# Reading mutations in a minibinder against a sensor histidine kinase

The starting design is a 63-residue minibinder that lays its second and third helices against a sensor histidine kinase from Actinomycetes.

Target sequence: MILVLREDEEDGEDGSRPQPVLADLPRLVQESRDAGAEVELTDAVADPDALPAATARTAYRVVQEGLTNARKHAAGTRVRVALEGRPGDRLAIEIRNRLPAGPDAAPAIPGSGTGLVGLTERVRLVGGTLDHQAAGGEFRLRAWLPWPA

Starting design: MRDEQIARIRRLRRRPPTRADNEEVLDAHDELYYDRGLEDDVEFNRAVIAYFRYYHRWLRAQQ

The predicted pose of the binder on its target:
Amino acid sequence: MILVLREDEEDGEDGSRPQPVLADLPRLVQESRDAGAEVELTDAVADPDALPAATARTAYRVVQEGLTNARKHAAGTRVRVALEGRPGDRLAIEIRNRLPAGPDAAPAIPGSGTGLVGLTERVRLVGGTLDHQAAGGEFRLRAWLPWPA
Amino acid sequence: MRDEQIARIRRLRRRPPTRADNEEVLDAHDELYYDRGLEDDVEFNRAVIAYFRYYHRWLRAQQ
Repeated sequence: MILVLREDEEDGEDGSRPQPVLADLPRLVQESRDAGAEVELTDAVADPDALPAATARTAYRVVQEGLTNARKHAAGTRVRVALEGRPGDRLAIEIRNRLPAGPDAAPAIPGSGTGLVGLTERVRLVGGTLDHQAAGGEFRLRAWLPWPA
Repeated sequence: MRDEQIARIRRLRRRPPTRADNEEVLDAHDELYYDRGLEDDVEFNRAVIAYFRYYHRWLRAQQ
């Protein structure tokens, strides 16, 4: 009898349904680095296992969107990703990148992309805030998500 | 299925939001990250955004 083993990825099709968690952020950052980005991740989140799953998924999407935005509008610049927070306070997320110098630089990375606009509205629906701004040659995406004790 | 989801989300704006309605649209928004065909789907994205904005307007009107 020959044992035919299916890939865990097929049984992991159920696993492909789980939403990402904060522990997946280093992998997300590495994927961005593999695509040529200079990404610096600072993770100062205390007790990340206490973060509610919906909040963790939203946080992951915020970082993902910030990295995607930097790739689309400021390819080749350094991207800094910072997270901090603890239970009973809030989770703060910041993604920063320099805007390209010169005439091809759009001084605003407008929120006209549906991904960033939708994420802003989603964050509001769950009680948080998300904003972005382009000033002084830098784009900054910031979010604050509720983290009850 | 996509077209039915869009029509459903649009119908949810025709009544006061419920917690279940909000959760349904949040789940639909998450599908954008699983299904790359939806990621760039302008009509689907707009339907979701329109619901979130509707909820925000409705919430302010309760104040």

On helix 2, the binder's Asp30 forms salt bridges with target Arg57 and Arg122, while Tyr33 rests against target Arg61 and Gln64. On helix 3, Ile49 covers target Thr114, Val117 and Gly118, and Phe52 meets target Glu121, Arg122 and Leu125.

All structures and outcomes here reflect a computational model's view of the interface, and none is a laboratory measurement. Each candidate mutates the parent, the best design so far, and is compared with it.

## G37D and F52L

What happens to predicted binding with G37D and F52L?

Result: It improves greatly, and this candidate becomes the parent. Leu52 keeps the aromatic ring's target partners, Glu121, Arg122 and Leu125, while loop position 37 stays off the target. The binder resettles, and its Glu31 gains a salt bridge with target Arg17. A smaller side chain at 52 may allow better seating, but neither mutation is tested alone.

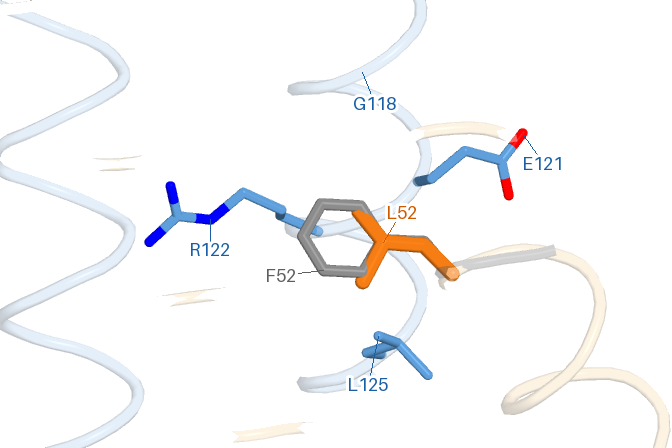
F52L beside target Glu121, Arg122 and Leu125, with the old binder overlaid on the new pose (old side chain gray, new orange, target residues blue). In every panel, a dashed line is a polar contact in that particular model; some don't hold up in repeat predictions, and the text doesn't count them.

## E31D and I49M

Is the E31D and I49M candidate predicted to bind more strongly or more weakly than the parent?

Result: Much more weakly, so the parent stays. Asp31 preserves the salt bridge to target Arg17. Met49 trades target Thr114 for Gly113, and the binder's Tyr33 loses its hydrogen bond to target Glu65. The longer methionine may displace the binder.

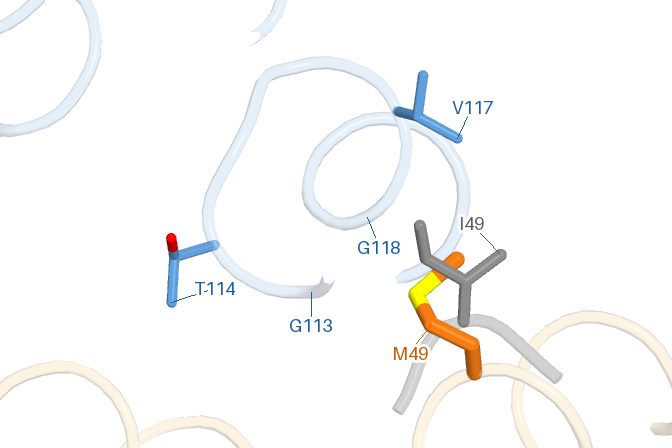
I49M near target Gly113, Thr114, Val117 and Gly118.

## N22F and H29Y

Is the effect of N22F and H29Y on predicted affinity positive, negative or null?

Result: Strongly negative, and both are dropped. In the parent, Asn22 grazes target Leu125 and His29 hydrogen-bonds to target Arg122. The candidate cannot be placed reliably, so crowding by the larger rings is only a guess.

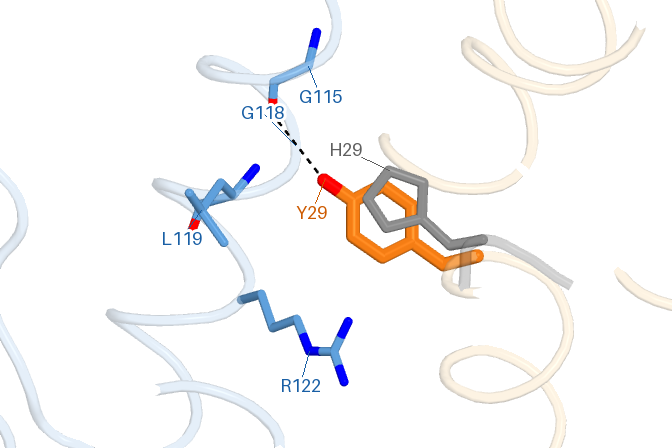
H29Y near target Gly118, Leu119 and Arg122.

## Y34A and R53K

Would you expect Y34A and R53K to loosen the binder's hold?

Result: Yes, the modelled hold loosens, and the parent stays. Ala34 gives up the tyrosine's contact with target Arg17 and its hydrogen bond to Arg61. Lys53 still touches target Glu121 but loses the salt bridge despite keeping its charge. Either loss could matter.

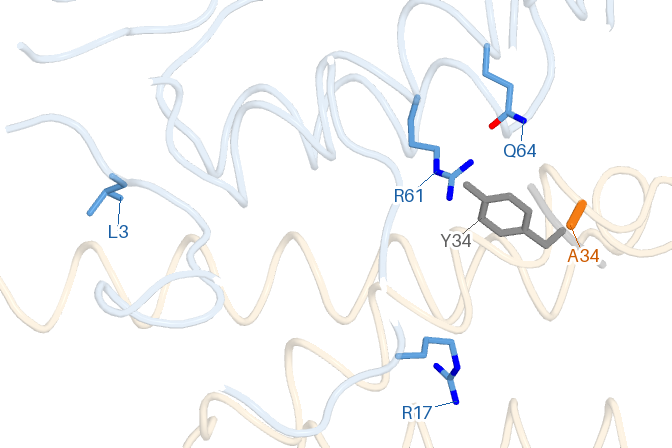
Y34A near target Arg17, Arg61 and Gln64.

## E39Q and L59W

Does the E39Q and L59W candidate lose or gain predicted affinity?

Result: It loses a great deal and is set aside. Neutral Gln39 forfeits the loop's salt bridge to target Lys72, a plausible cause. Leu59 only brushes target Leu125, and the bulkier tryptophan finds no lasting partner.

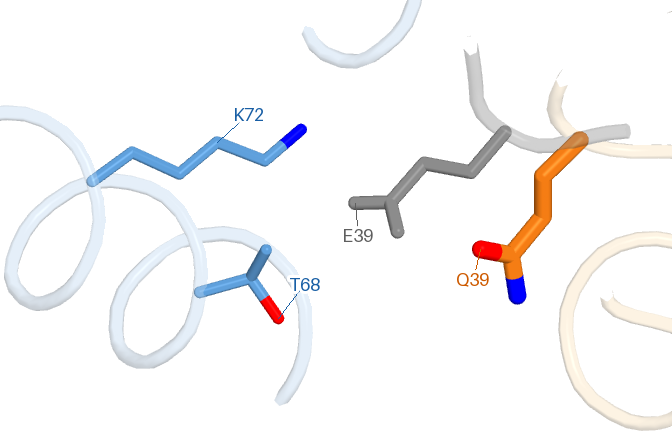
E39Q near target Thr68 and Lys72.

## I49M and H56F

Could I49M and H56F weaken the interaction?

Result: Yes, the prediction is far weaker, and the parent stays. The parent's Ile49 lies over target Thr114, Val117 and Gly118, and His56 against Leu125. No dependable arrangement emerges for the candidate. Met49 has now accompanied setbacks with different partners, making it the likelier suspect.

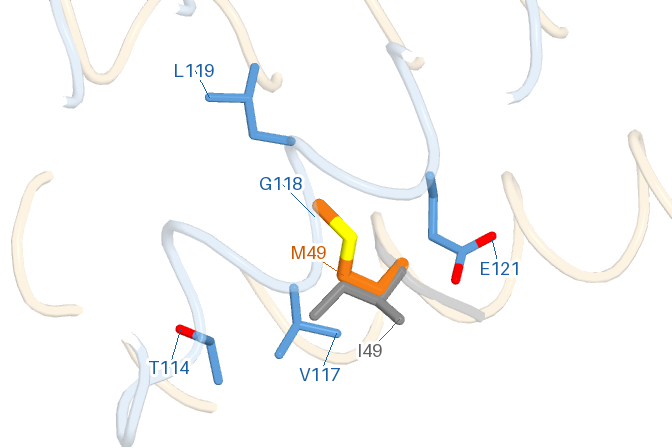
I49M near target Thr114, Val117 and Gly118, with the candidate overlaid on the parent's pose.

## D3A and H29Y

What becomes of predicted binding with D3A and H29Y?

Result: It gets much weaker, and neither is kept. The candidate's placement is uncertain. Since the parent's Asp3 lies away from the interface, suspicion falls on Tyr29, which may be too large to reproduce the histidine's hydrogen bond to target Arg122.

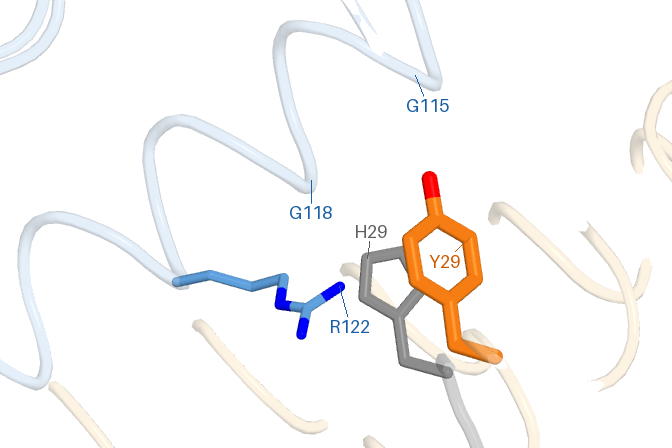
H29Y near target Gly115, Gly118 and Arg122.

## Y33N and I49Y

Which better describes the Y33N and I49Y candidate, a stronger or a weaker predicted binder?

Result: A far weaker one, with no trustworthy placement, so the parent stays. Asparagine is probably too short to replace Tyr33, which lies along target Arg61 and Gln64 and hydrogen-bonds to Glu65. Tyr49 may also crowd the backbone around target Gly118.

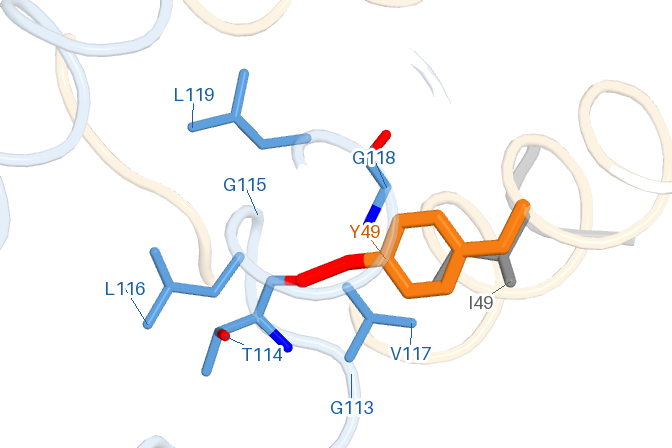
I49Y near target Thr114, Val117 and Gly118.

## N22D and E39N

Do N22D and E39N have a positive, negative or null effect on computed affinity?

Result: A strongly negative one, and both are discarded. Asp22 loses the asparagine's faint contact with target Leu125. Asn39 only skims target Lys72, where glutamate forms a salt bridge. As with Gln39, removing the negative charge appears costly.

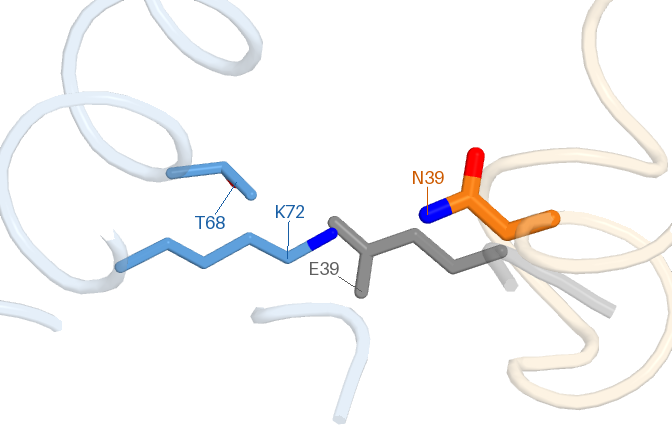
E39N near target Thr68 and Lys72.

## L26I and Y55F

Would you expect L26I and Y55F to loosen the hold on the target?

Result: No, the predicted hold is about unchanged, and the parent is retained. Ile26 leans on target Arg57, replacing the leucine's backbone hydrogen bond to that residue and its contact with Arg122. Phe55 meets target Leu125 just as tyrosine does, suggesting the hydroxyl is dispensable.

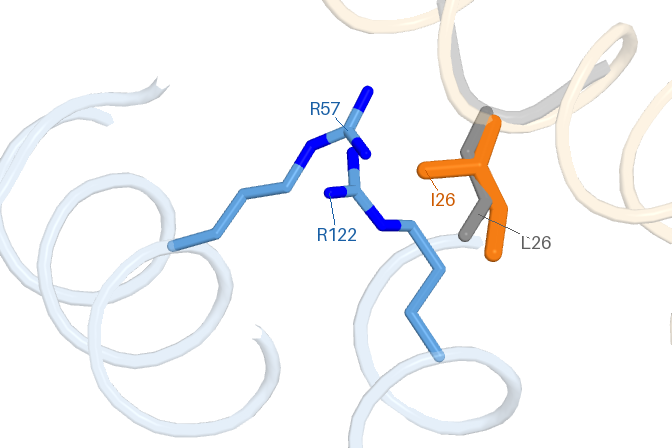
L26I near target Arg57 and Arg122.

## D30S and L52A

Is predicted affinity lost or gained with D30S and L52A?

Result: Much is lost, and the parent stays. The model cannot settle on a binding arrangement. Serine lacks the charge with which Asp30 bridges target Arg57, Arg61 and Arg122, and alanine probably leaves a gap where Leu52 meets target Glu121, Arg122 and Leu125.

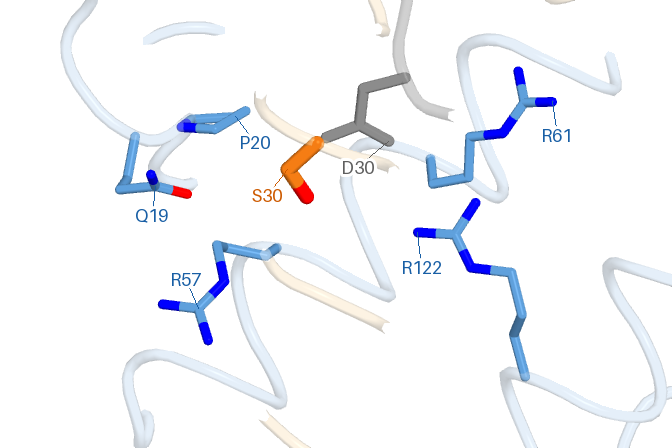
D30S near target Arg57, Arg61 and Arg122.

## Y34M and R53V

Could Y34M and R53V weaken binding?

Result: Yes, they are predicted to weaken it greatly, and neither is carried forward. Met34 loses the tyrosine's contacts with target Arg17 and Arg61. Val53 touches target Glu121 but cannot form a salt bridge. These positions again change together, so their contributions remain entangled.

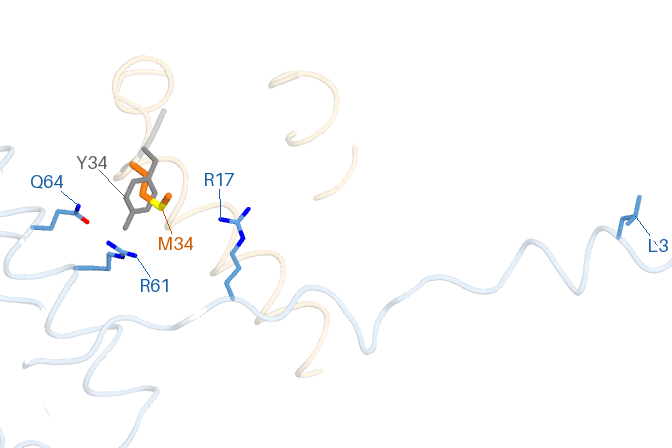
Y34M near target Arg17, Arg61 and Gln64.

## D30W and Y55V

What happens to modelled binding if we go with D30W and Y55V?

Result: It becomes far weaker, with no reliable placement, and the parent stays. Tryptophan replaces the acid facing target Arg57, Arg61 and Arg122, while valine shortens the side chain reaching Leu125. Both small and large neutral replacements at 30 accompany steep declines, pointing to charge.

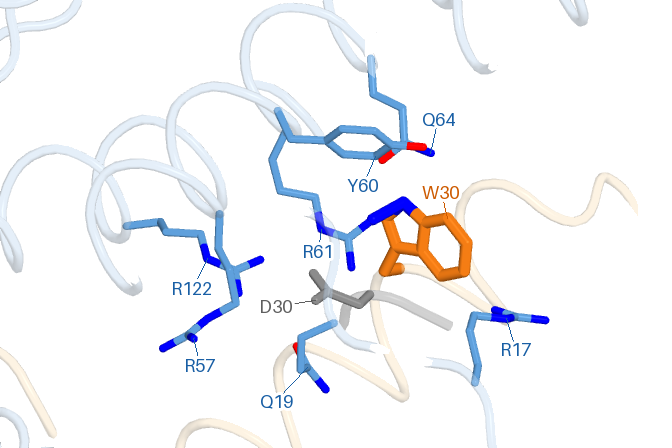
D30W near target Arg57, Arg61 and Arg122.

## I49A and H56I

Do I49A and H56I make a stronger or a weaker predicted binder than the parent?

Result: A stronger one, which becomes the new parent. Ala49 keeps only target Val117 of the isoleucine's partners, while Ile56 adds target Arg124 to the histidine's contact with Leu125. The binder shifts, Glu39 gains a salt bridge with target Arg71, and Leu52 leaves target Leu125. Less bulk at 49 may ease the fit, consistent with the methionine and tyrosine candidates, though hydrophobic Ile56 could equally be responsible.

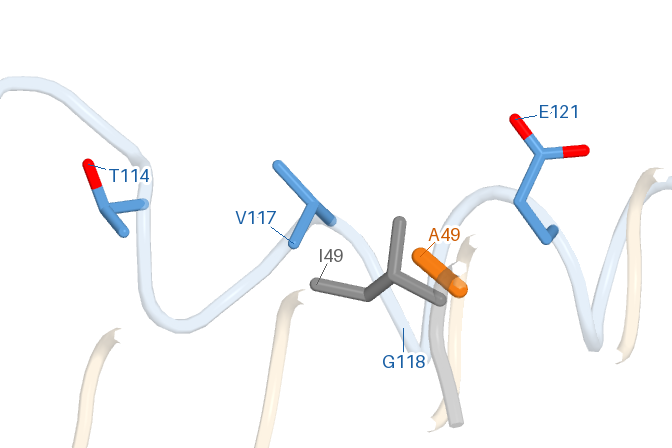
I49A near target Thr114, Val117 and Gly118.

## L26Y and I56M

Is the computed effect of L26Y and I56M on affinity positive, negative or null?

Result: Strongly negative, so the parent stays. Its Leu26 sits against target Arg122 and Leu125, and Ile56 against Arg124 and Leu125. A broad ring or a flexible methionine might disturb this patch, but the candidate's position is too uncertain to tell.

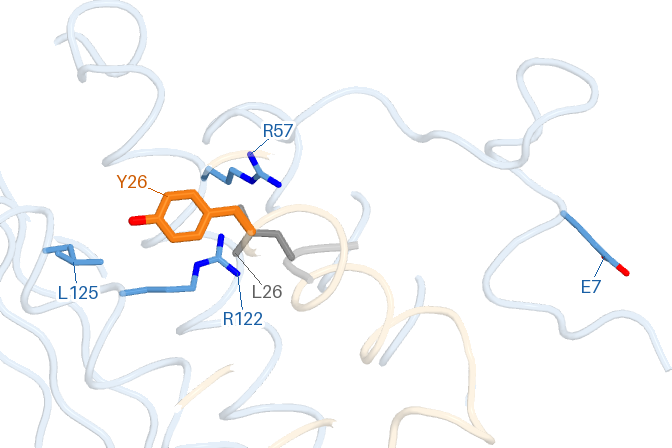
L26Y near target Arg57, Arg122 and Leu125.

## L52R and R60W

Would you expect L52R and R60W to loosen the binder's grip?

Result: Yes, the predicted grip loosens greatly, and both are dropped. Trp60 removes a positive charge near target Arg124, which might seem helpful, but Arg52 introduces one where leucine touches target Glu121 and Arg122. Repulsion from Arg122 is plausible, though no credible structure is available to confirm it.

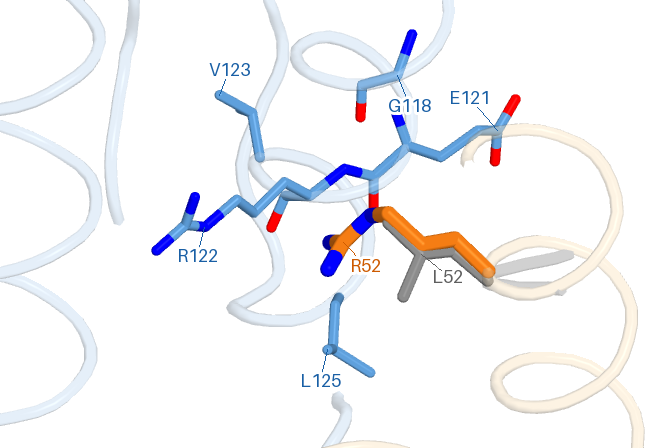
L52R near target Glu121, Arg122 and Leu125, with the candidate overlaid on the parent's pose.

## The final design and the target's preferences

The best design carries G37D, I49A, F52L and H56I. It is predicted to bind far better than the start, with a confidently modelled interface.

Final design: MRDEQIARIRRLRRRPPTRADNEEVLDAHDELYYDRDLEDDVEFNRAVAAYLRYYIRWLRAQQ

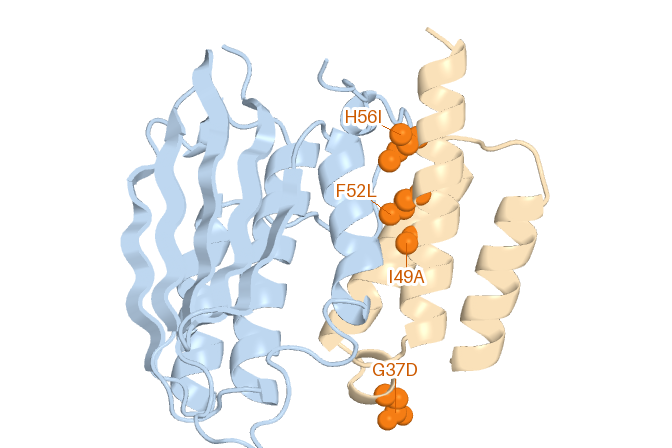
The final complex, with the target pale blue, the binder pale orange and side chains that differ from the start as orange spheres.

The predictions favor acids facing this arginine-rich target, notably binder Asp30 among target Arg57, Arg61 and Arg122, and Glu39 near target Arg71 and Lys72. They also favor keeping His29 beside target Arg122, Tyr33 along Arg61, Gln64 and Glu65, and Arg53 paired with Glu121. Tyr34 may be worth retaining too, although it is not among the final contacts.

For nonpolar contacts, they favor a small residue at binder position 49 against target Val117, leucine at 52 against Glu121 and Arg122, and Leu125 surrounded by leucine or isoleucine at 26, an aromatic ring at 55 and isoleucine at 56.

They disfavor neutral residues at 30 or 39, tyrosine at 26 or 29, methionine or tyrosine at 49, and alanine or arginine at 52. Because the mutations come in pairs, each single-position preference remains an inference.